The starting design was a 121-residue nanobody directed at a thioredoxin fold domain-containing protein from Lacisediminimonas. All structures and effects on binding described here were computed by a predictive model, and none was measured at the bench.

Target sequence: MRSRTAWWHWAMLLFACAPAAFAGQTMLPHPSDLRQEAALVQRWGEPLVILFSMPDCSYCPEVRTNYLAPLVRSAAGKPGPVIREIDITSQQPMRGFRGEALTAAQFSRNYKIRVSPTVLMLDQDGTVLTEPLVGSGMGGFYGAYLDRALQSAQAGLQARRKAGVQ

Starting nanobody: QVQLQESGGGVVGPGGSLRLACAFSGRTFSDYNMAWFRQTPGEERDFVAAIPAIGDTTSYGDFVEGRFTITRDNAKNTVNLQMNFLKPEDTADYYCAASHPSSFSESDIYWGQGTQVTVSS

A model of the two together, with the target as the first chain:
């Protein structure tokens, strides 16, 4: 005669309740491998939009929260601009558009980014689509500058696709 | 406390030119970014042009297509919009706007009363 009641009572796994407590996280997604972002740009026909930030950037929170983050939420799982953030001071490893090993700081230097915030709009190959949106001196006009830059980048990307790069 | 007064609007035929002016008062003009926006009824304001307080990098809406030029005269406390090769789609109310570089909120923009530009064929 075998007892069968004991074995399913011990099948309960102890879950390490890992609190996904990213409390205080306000940053946009960081790219670890830009080939993944390039694939999204190709698939959706929408530009890669990168916020170049740094610690203690007084205007970065406004750009992030009020201008860029809403675009990420509205584009979640749907076609739209691919929004990412790179800390220009970080030695965090990443891969570039050709799989090359870089740090975030090295990637930022390759684009000559010296000022934060800077917003850059790229195609799938890392080619700049429009003039960078540099600094914070635009005051309350920032939204108009961003909208113009995004429209210009979208038009440039669509023109490349029409020319047979699709 | 900042006050803006536009002038120079009017009626013009297609291909014509107009020069808008905006008089600024109440604060130190040279501290402010200046811009022009336009609006047609039932639509949101559309960005036309901007000129910074510091530096000389002007910016234009894509529809401008090199036809408009924004300038500022800090001695006269004015900003101007030279509009050439006007099209019917340029018909709108044109607004002068001012924003201090230290204020990043759209709610802190000072607006003028607007001046009507009508381009009729």
């Amino acid at each position: 005669m075998r007892s069968r009641t004991a074995w399913w009572h011990w099948a309960m796994l102890l879950f390490a309740c890992a609190p996904a407590a990213f409390a205080g996280q306000t940053m946009l997604p960081h790219p670890s491998d830009l080939r993944q972002e390039a694939a999204l740009v190709q698939r959706w026909g929408e530009p890669l939009v990168i916020l170049f930030s740094m610690p203690d950037c007084s205007y970065c929170p406004e750009v992030r929260t009020n201008y860029l983050a809403p675009l990420v939420r509205s584009a979640a799982g749907k076609p739209g601009p691919v929004i990412r953030e790179i800390d220009i001071t970080s030695q965090q490893p990443m891969r570039g558009f050709r799989g090359e090993a870089l740090t975030a700081a090295q990637f930022s230097r390759n684009y000559k980014i010296r000022v934060s915030p800077t917003v850059l709009m790229l195609d799938q190959d890392g080619t700049v689509l429009t003039e960078p949106l540099v600094g914070s001196g635009m005051g309350g006009f920032y939204g108009a500058y961003l909208d113009r830059a995004l429209q210009s980048a979208q038009a440039g990307l669509q023109a490349r696709r029409k020319a047979g790069v699709q | 406390q900042v006050q803006l007064q536009e002038s120079g609007g009017g009626v013009v035929g297609p291909g014509g030119s107009l020069r808008l002016a905006c008089a600024f008062s109440g604060r130190t003009f040279s501290d402010y970014n200046m811009a022009w926006f336009r609006q047609t009824p039932g639509e949101e304001r559309d960005f036309v042009a901007a000129i910074p307080a510091i530096g000389d990098t002007t910016s234009y809406g894509d529809f401008v297509e090199g036809r408009f030029t924004i300038t500022r005269d800090n001695a006269k406390n004015t900003v101007n919009l030279q509009m050439n090769f006007l099209k019917p789609e340029d018909t709108a109310d044109y607004y002068c706007a001012a924003s201090h570089p230290s204020s990043f909120s759209e709610s802190d923009i000072y607006w003028g009363q607007g001046t009507q530009v009508t381009v009729s064929s």

Residues are numbered sequentially along each chain, without an antibody numbering scheme. The nanobody sat over the target's glycine-rich loop, Ser136 to Gly140, and the helix that follows it. Binder residues Asn33, Ala35, Phe37, Ala97, Ser99 and Ile109 surrounded target Phe141, while Phe47, Ala50 and Ser59 lay further along that helix. From CDR3, Phe104 reached a second target helix carrying Tyr59, Glu62 and Val63. Each variant was built on the current lead, initially this design, and compared with it.

Ala97Leu/Glu106Leu, a pair of CDR3 mutations, was predicted to weaken binding greatly. Ala97 had rested against target Phe141, whereas Glu106 had only grazed target Tyr67, Gly140 and Gly143. The variant could not be placed reliably on the target. A leucine at 97 may have crowded the phenyl ring, although the two mutations were not separated.

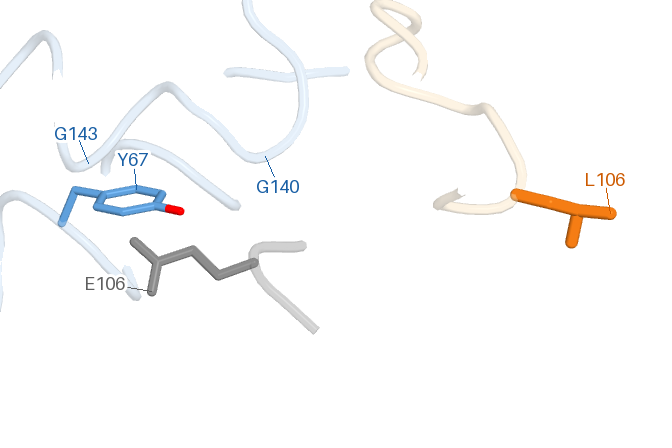
Glu106Leu overlaid on the earlier pose near target Tyr67, Gly140 and Gly143, with the old side chain gray, the new one orange and target residues blue. The close-ups each come from a single predicted structure, whose polar contacts are dashed; the description keeps to bonds found in a majority of the models.

Ser99Arg, also in CDR3, ranked lower than the current lead. The serine had hydrogen-bonded to the backbone of target Gly140 and touched Phe141. No dependable complex emerged with arginine, whose long side chain was probably a poor substitute for a small hydroxyl so close to the target's main chain.

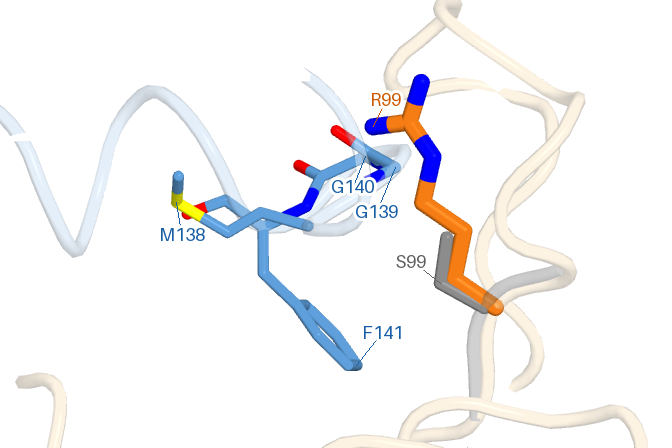
Ser99Arg overlaid on the earlier pose beside target Met138 to Phe141.

With Ile109Arg, the nanobody was less likely to bind, by the model. This CDR3 isoleucine had lain against target Gly140 and Phe141. The variant's placement was uncertain, but a charged group would plausibly cover that nonpolar ring less well than a compact hydrocarbon.

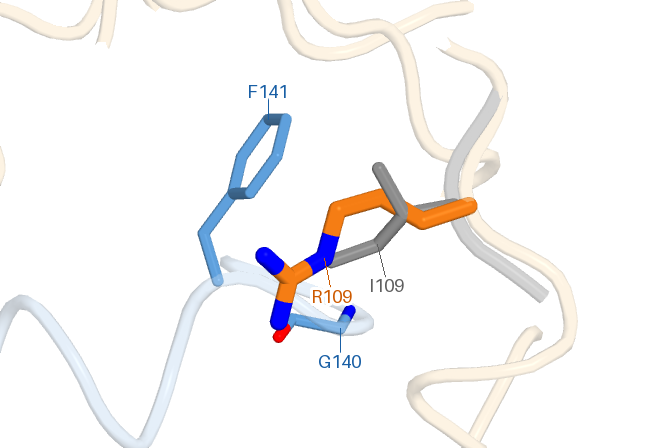
Ile109Arg overlaid on the earlier pose with target Gly140 and Phe141.

Ile109Met was expected to be a weaker binder as well, and its position on the target was unresolved. Since methionine is nonpolar, charge alone could not explain the sensitivity of this site. The contact with target Gly140 and Phe141 may have depended on isoleucine's branched, less flexible shape.

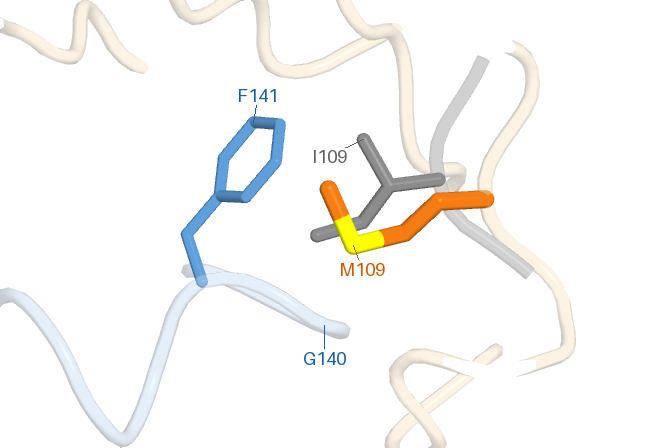
Ile109Met next to target Gly140 and Phe141.

Met34Gln/Ile109Ser was predicted to diminish binding. Met34, in CDR1, had made only glancing contact with target Phe141, and serine offered little surface to replace Ile109 against Gly140 and Phe141. The model settled on no clear arrangement. The loss matched the other mutations at 109, though a polar residue at 34 might also have disturbed the nanobody's core.

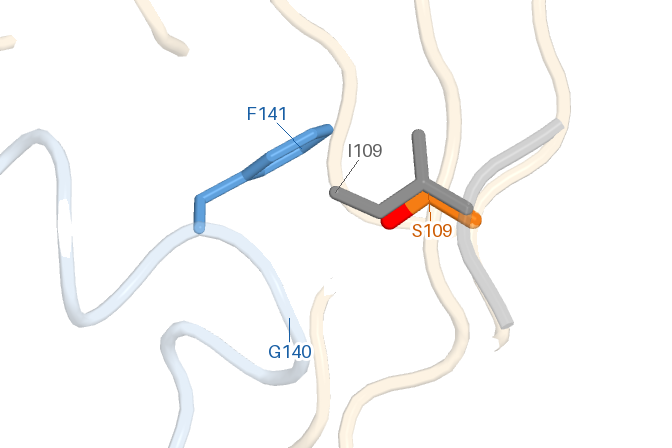
Ile109Ser overlaid on the earlier pose beside target Gly140 and Phe141.

Pro52Gln/Ser103Asn ranked higher and became the current lead. In CDR2, Pro52 had made no consistent contact, while glutamine brushed target Gly137, Met138 and Tyr145. In CDR3, Asn103 kept the main-chain hydrogen bond that serine had made to the backbone of target Gly140. These small differences did not clearly explain the gain, and both mutations were carried forward.

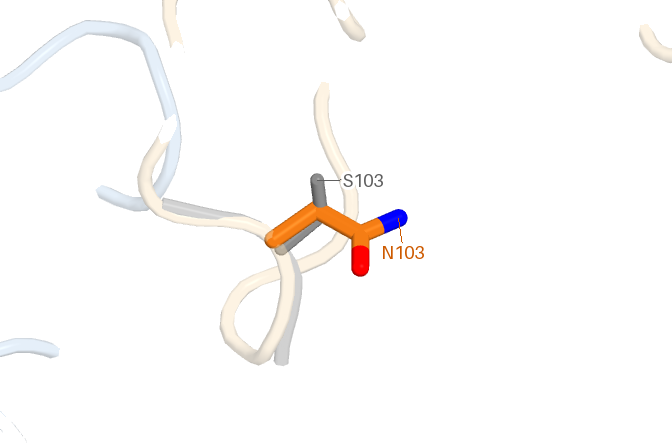
Ser103Asn, with no target residue near enough to be drawn.

Ala35Asp/Ile109Lys was far less likely to bind, by the model, and gave no trustworthy complex. Ala35, in CDR1, and Ile109 had both lined the pocket around target Phe141. Burying charges beside a phenyl ring is costly because they give up water without gaining good polar partners, which may account for the loss.

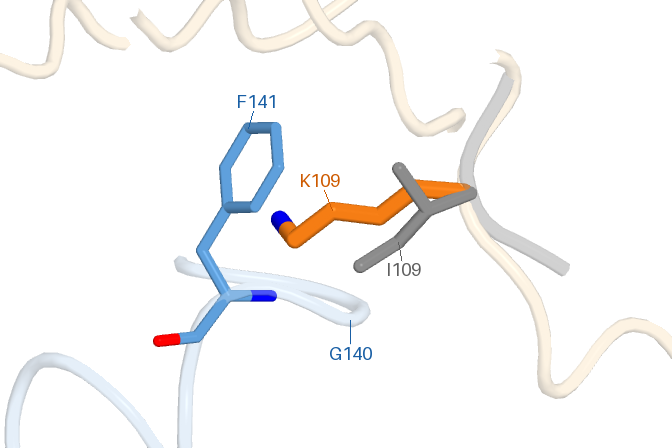
Ile109Lys overlaid on the earlier pose near target Gly140 and Phe141.

Asn103Ser/Phe104Lys ranked about level with the current lead and was not kept. Phe104 had contacted target Tyr59, Glu62, Val63, Ser136, Gly139 and Tyr142, with its backbone hydrogen-bonded to Tyr67. Lysine retained only Tyr59, and the restored Ser103 leaned on target Gly139 instead of bonding to Gly140. The phenylalanine's broad contact apparently mattered less than its extent suggested.

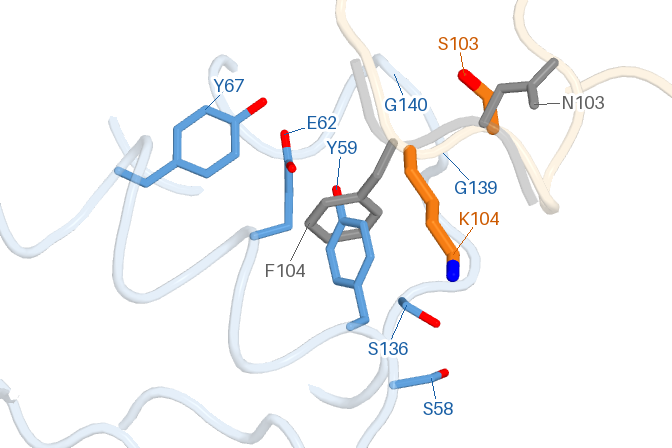
Asn103Ser/Phe104Lys among target residues including Tyr59, Glu62, Tyr67 and Gly139.

Phe104Ala/Ile109Glu was expected to be a much weaker binder, and the model could not position it with confidence. Alanine removed the ring that had reached target Tyr59 and Val63, while glutamate put a charge where Ile109 had met target Phe141. Given the earlier tolerance at 104, the glutamate was the likelier cause, though it was not tested alone.

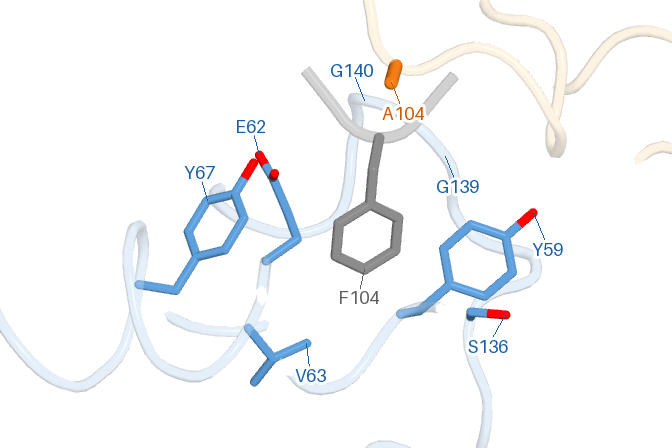
Phe104Ala overlaid on the earlier pose near target Tyr59, Glu62, Val63 and Tyr67.

Pro101Lys/Phe104Arg was predicted to diminish binding sharply. Pro101 had sat against target Gly137, and Phe104 between the target's loop and its Tyr59 helix. No reliable new contacts could be read. Proline restricts the backbone, so its loss may have loosened CDR3, but the arginine could also have contributed.

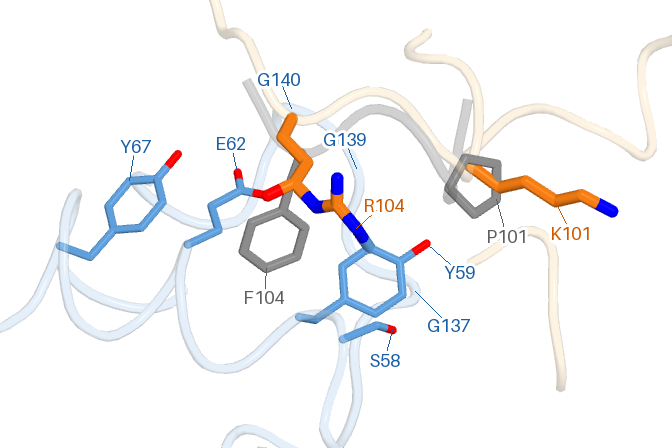
Pro101Lys/Phe104Arg with target residues including Tyr59, Glu62 and Gly137.

Asn33Gly/Ala97Trp ranked far lower, with no well-defined docking. Asn33, in CDR1, had hydrogen-bonded to the backbone of target Gly137 and Met138, and both original residues had touched Phe141. Glycine has no side chain to make those bonds, and tryptophan probably took up room needed by the target's ring. Either change might have been enough.

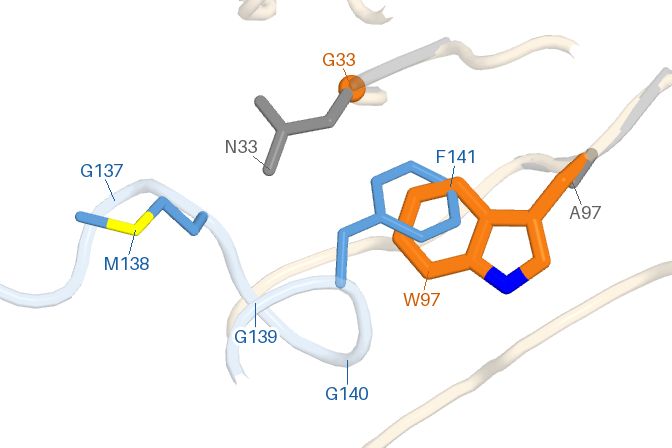
Asn33Gly/Ala97Trp overlaid on the earlier pose along target Gly137 to Phe141.

Phe104His left predicted binding essentially unchanged, and the current lead stayed. Histidine touched target Tyr59 and Ser136 but gave up the other contacts of Phe104, including the backbone hydrogen bond to Tyr67. As a single mutation, it showed more directly that the model did not require phenylalanine here.

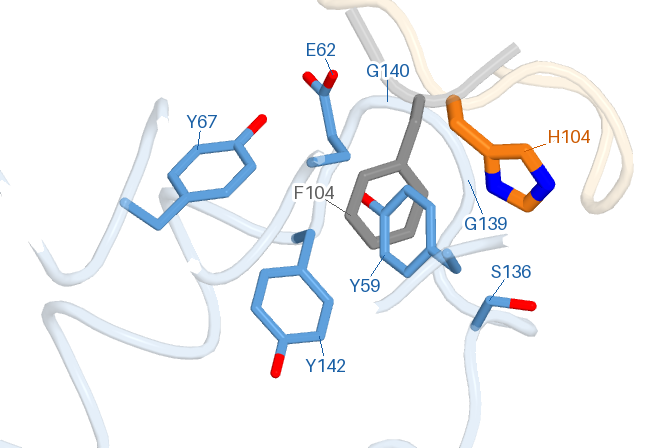
Phe104His among target residues including Tyr59, Ser136 and Tyr142.

Ser105Arg/Glu106Tyr was predicted to weaken binding. Both CDR3 residues had been at the fringe of the interface, Ser105 near target Glu62 and Glu106 near target Tyr67. The variant docked differently, with Arg105 against target Asp147. Tyr106 lay on target Ala144, Tyr145 and Arg148, hydrogen-bonding to Arg148 and, through its backbone, to Asp147. These contacts belonged to another binding mode and so did not simply add to the existing interface.

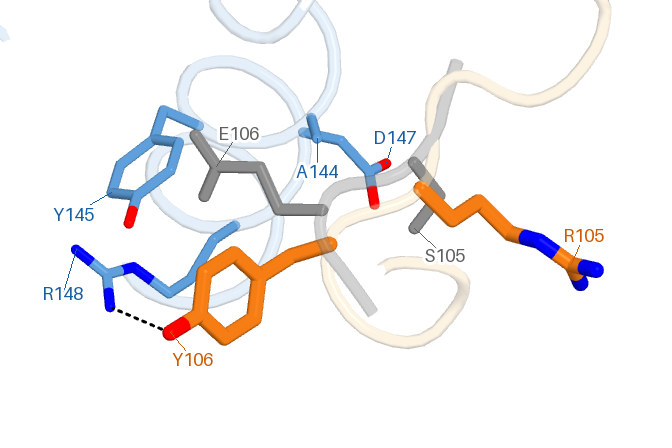
Ser105Arg/Glu106Tyr near target Ala144, Tyr145, Asp147 and Arg148, with the old binder overlaid on the new pose.

Ser59Asp/Asn103Lys was predicted to boost binding and became the current lead. Ser59, in CDR2, had touched target Tyr145 and hydrogen-bonded to Arg148. Aspartate stayed against Tyr145, added a hydrogen bond to it and formed a salt bridge with Arg148. Lys103 preserved the backbone bond to target Gly140, which needs no particular side chain. The new charge pair was the most visible explanation, although the mutations were tested, and kept, together.

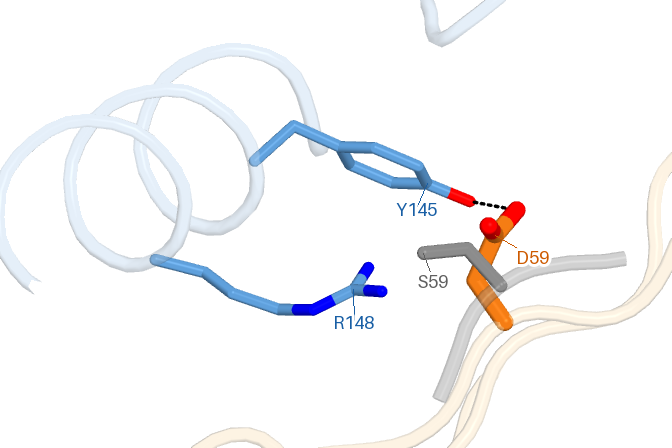
Ser59Asp beside target Tyr145 and Arg148.

Phe104Met was expected to be a stronger binder and took over as the current lead. Methionine kept the contacts with target Tyr59, Glu62, Val63, Ser136, Gly139 and Tyr142. It no longer packed against Tyr67 but retained the backbone hydrogen bond to it, and the backbone of binder Ser105 gained a bond to target Glu62. A flexible nonpolar chain may have filled this site more fully than lysine or histidine while letting CDR3 settle better than the phenyl ring had.

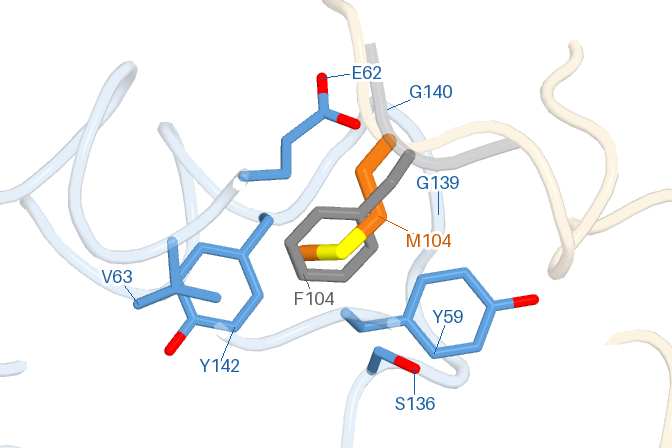
Phe104Met among target residues including Tyr59, Glu62, Val63 and Tyr142.

Ala35Pro/Pro101Ile made the nanobody much less likely to bind, by the model, and left its placement in doubt. Ala35 had contacted target Phe141, and Pro101 target Gly137. Proline at 35 could have distorted the strand beneath the pocket, while isoleucine at 101 could have made CDR3 less rigid.

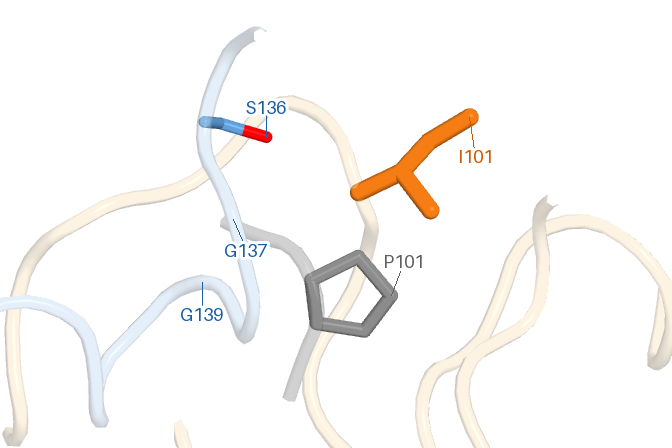
Pro101Ile near target Ser136, Gly137 and Gly139.

Asp59Tyr/Ala97Arg ranked far lower and yielded no convincing complex. Tyrosine removed the carboxylate that had engaged target Tyr145 and Arg148, and arginine brought bulk and charge to the spot where Ala97 had met Phe141. Every variant that enlarged residue 97 fared very poorly, which suggested a tight space, but each also carried a second mutation.

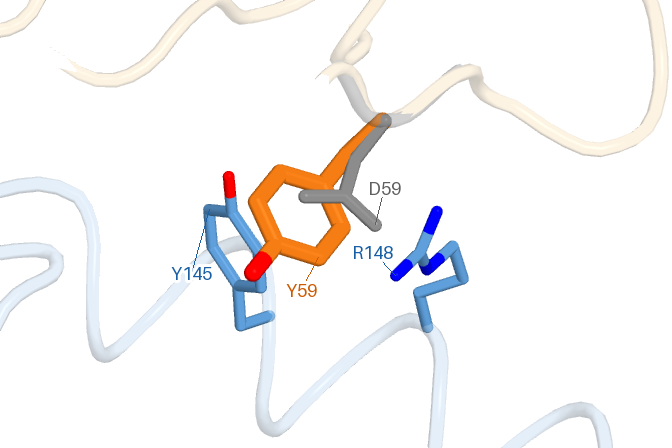
Asp59Tyr overlaid on the earlier pose beside target Tyr145 and Arg148.

The best design overall carried Pro52Gln/Ser59Asp/Ser103Lys/Phe104Met relative to the start. It ranked far higher than the starting nanobody, and its interface was predicted with confidence.

Final nanobody: QVQLQESGGGVVGPGGSLRLACAFSGRTFSDYNMAWFRQTPGEERDFVAAIQAIGDTTDYGDFVEGRFTITRDNAKNTVNLQMNFLKPEDTADYYCAASHPSKMSESDIYWGQGTQVTVSS

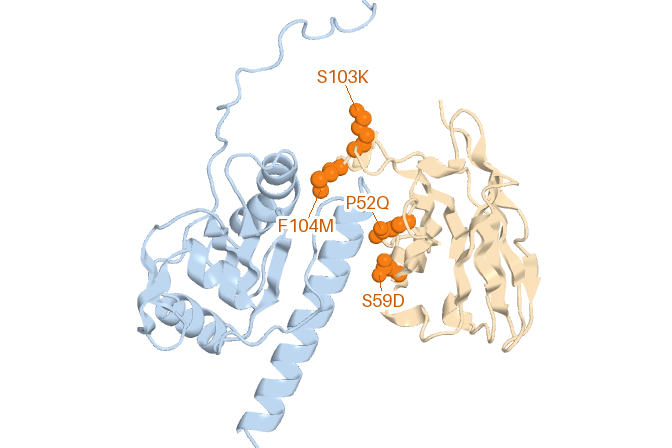
The whole final complex, with the target pale blue, the binder pale orange and the side chains that differ from the start as orange spheres.

Taken together, the predictions favored a binder that enclosed target Phe141 in a close-fitting, uncharged pocket, with small alanines at binder positions 35 and 97, aromatic Phe37 and branched Ile109. The exposed backbone of the target's glycine-rich loop was matched by short hydrogen-bonding side chains, Asn33 and Ser99, with Pro101 alongside. Single mutations supported Ser99 and Ile109 directly, while the case for the others rested on paired mutations or contacts alone.

Around that center, the model preferred a design with aspartate at 59, facing target Tyr145 and Arg148, and flexible, nonpolar methionine at the fairly tolerant position 104. Position 103 bonded through its backbone and accommodated serine, asparagine or lysine. The predictions argued against adding bulk or charge around target Phe141, replacing binder Ile109 even with methionine, removing Pro101 or the side chains bonded to the target loop, and placing large residues together at binder positions 105 and 106.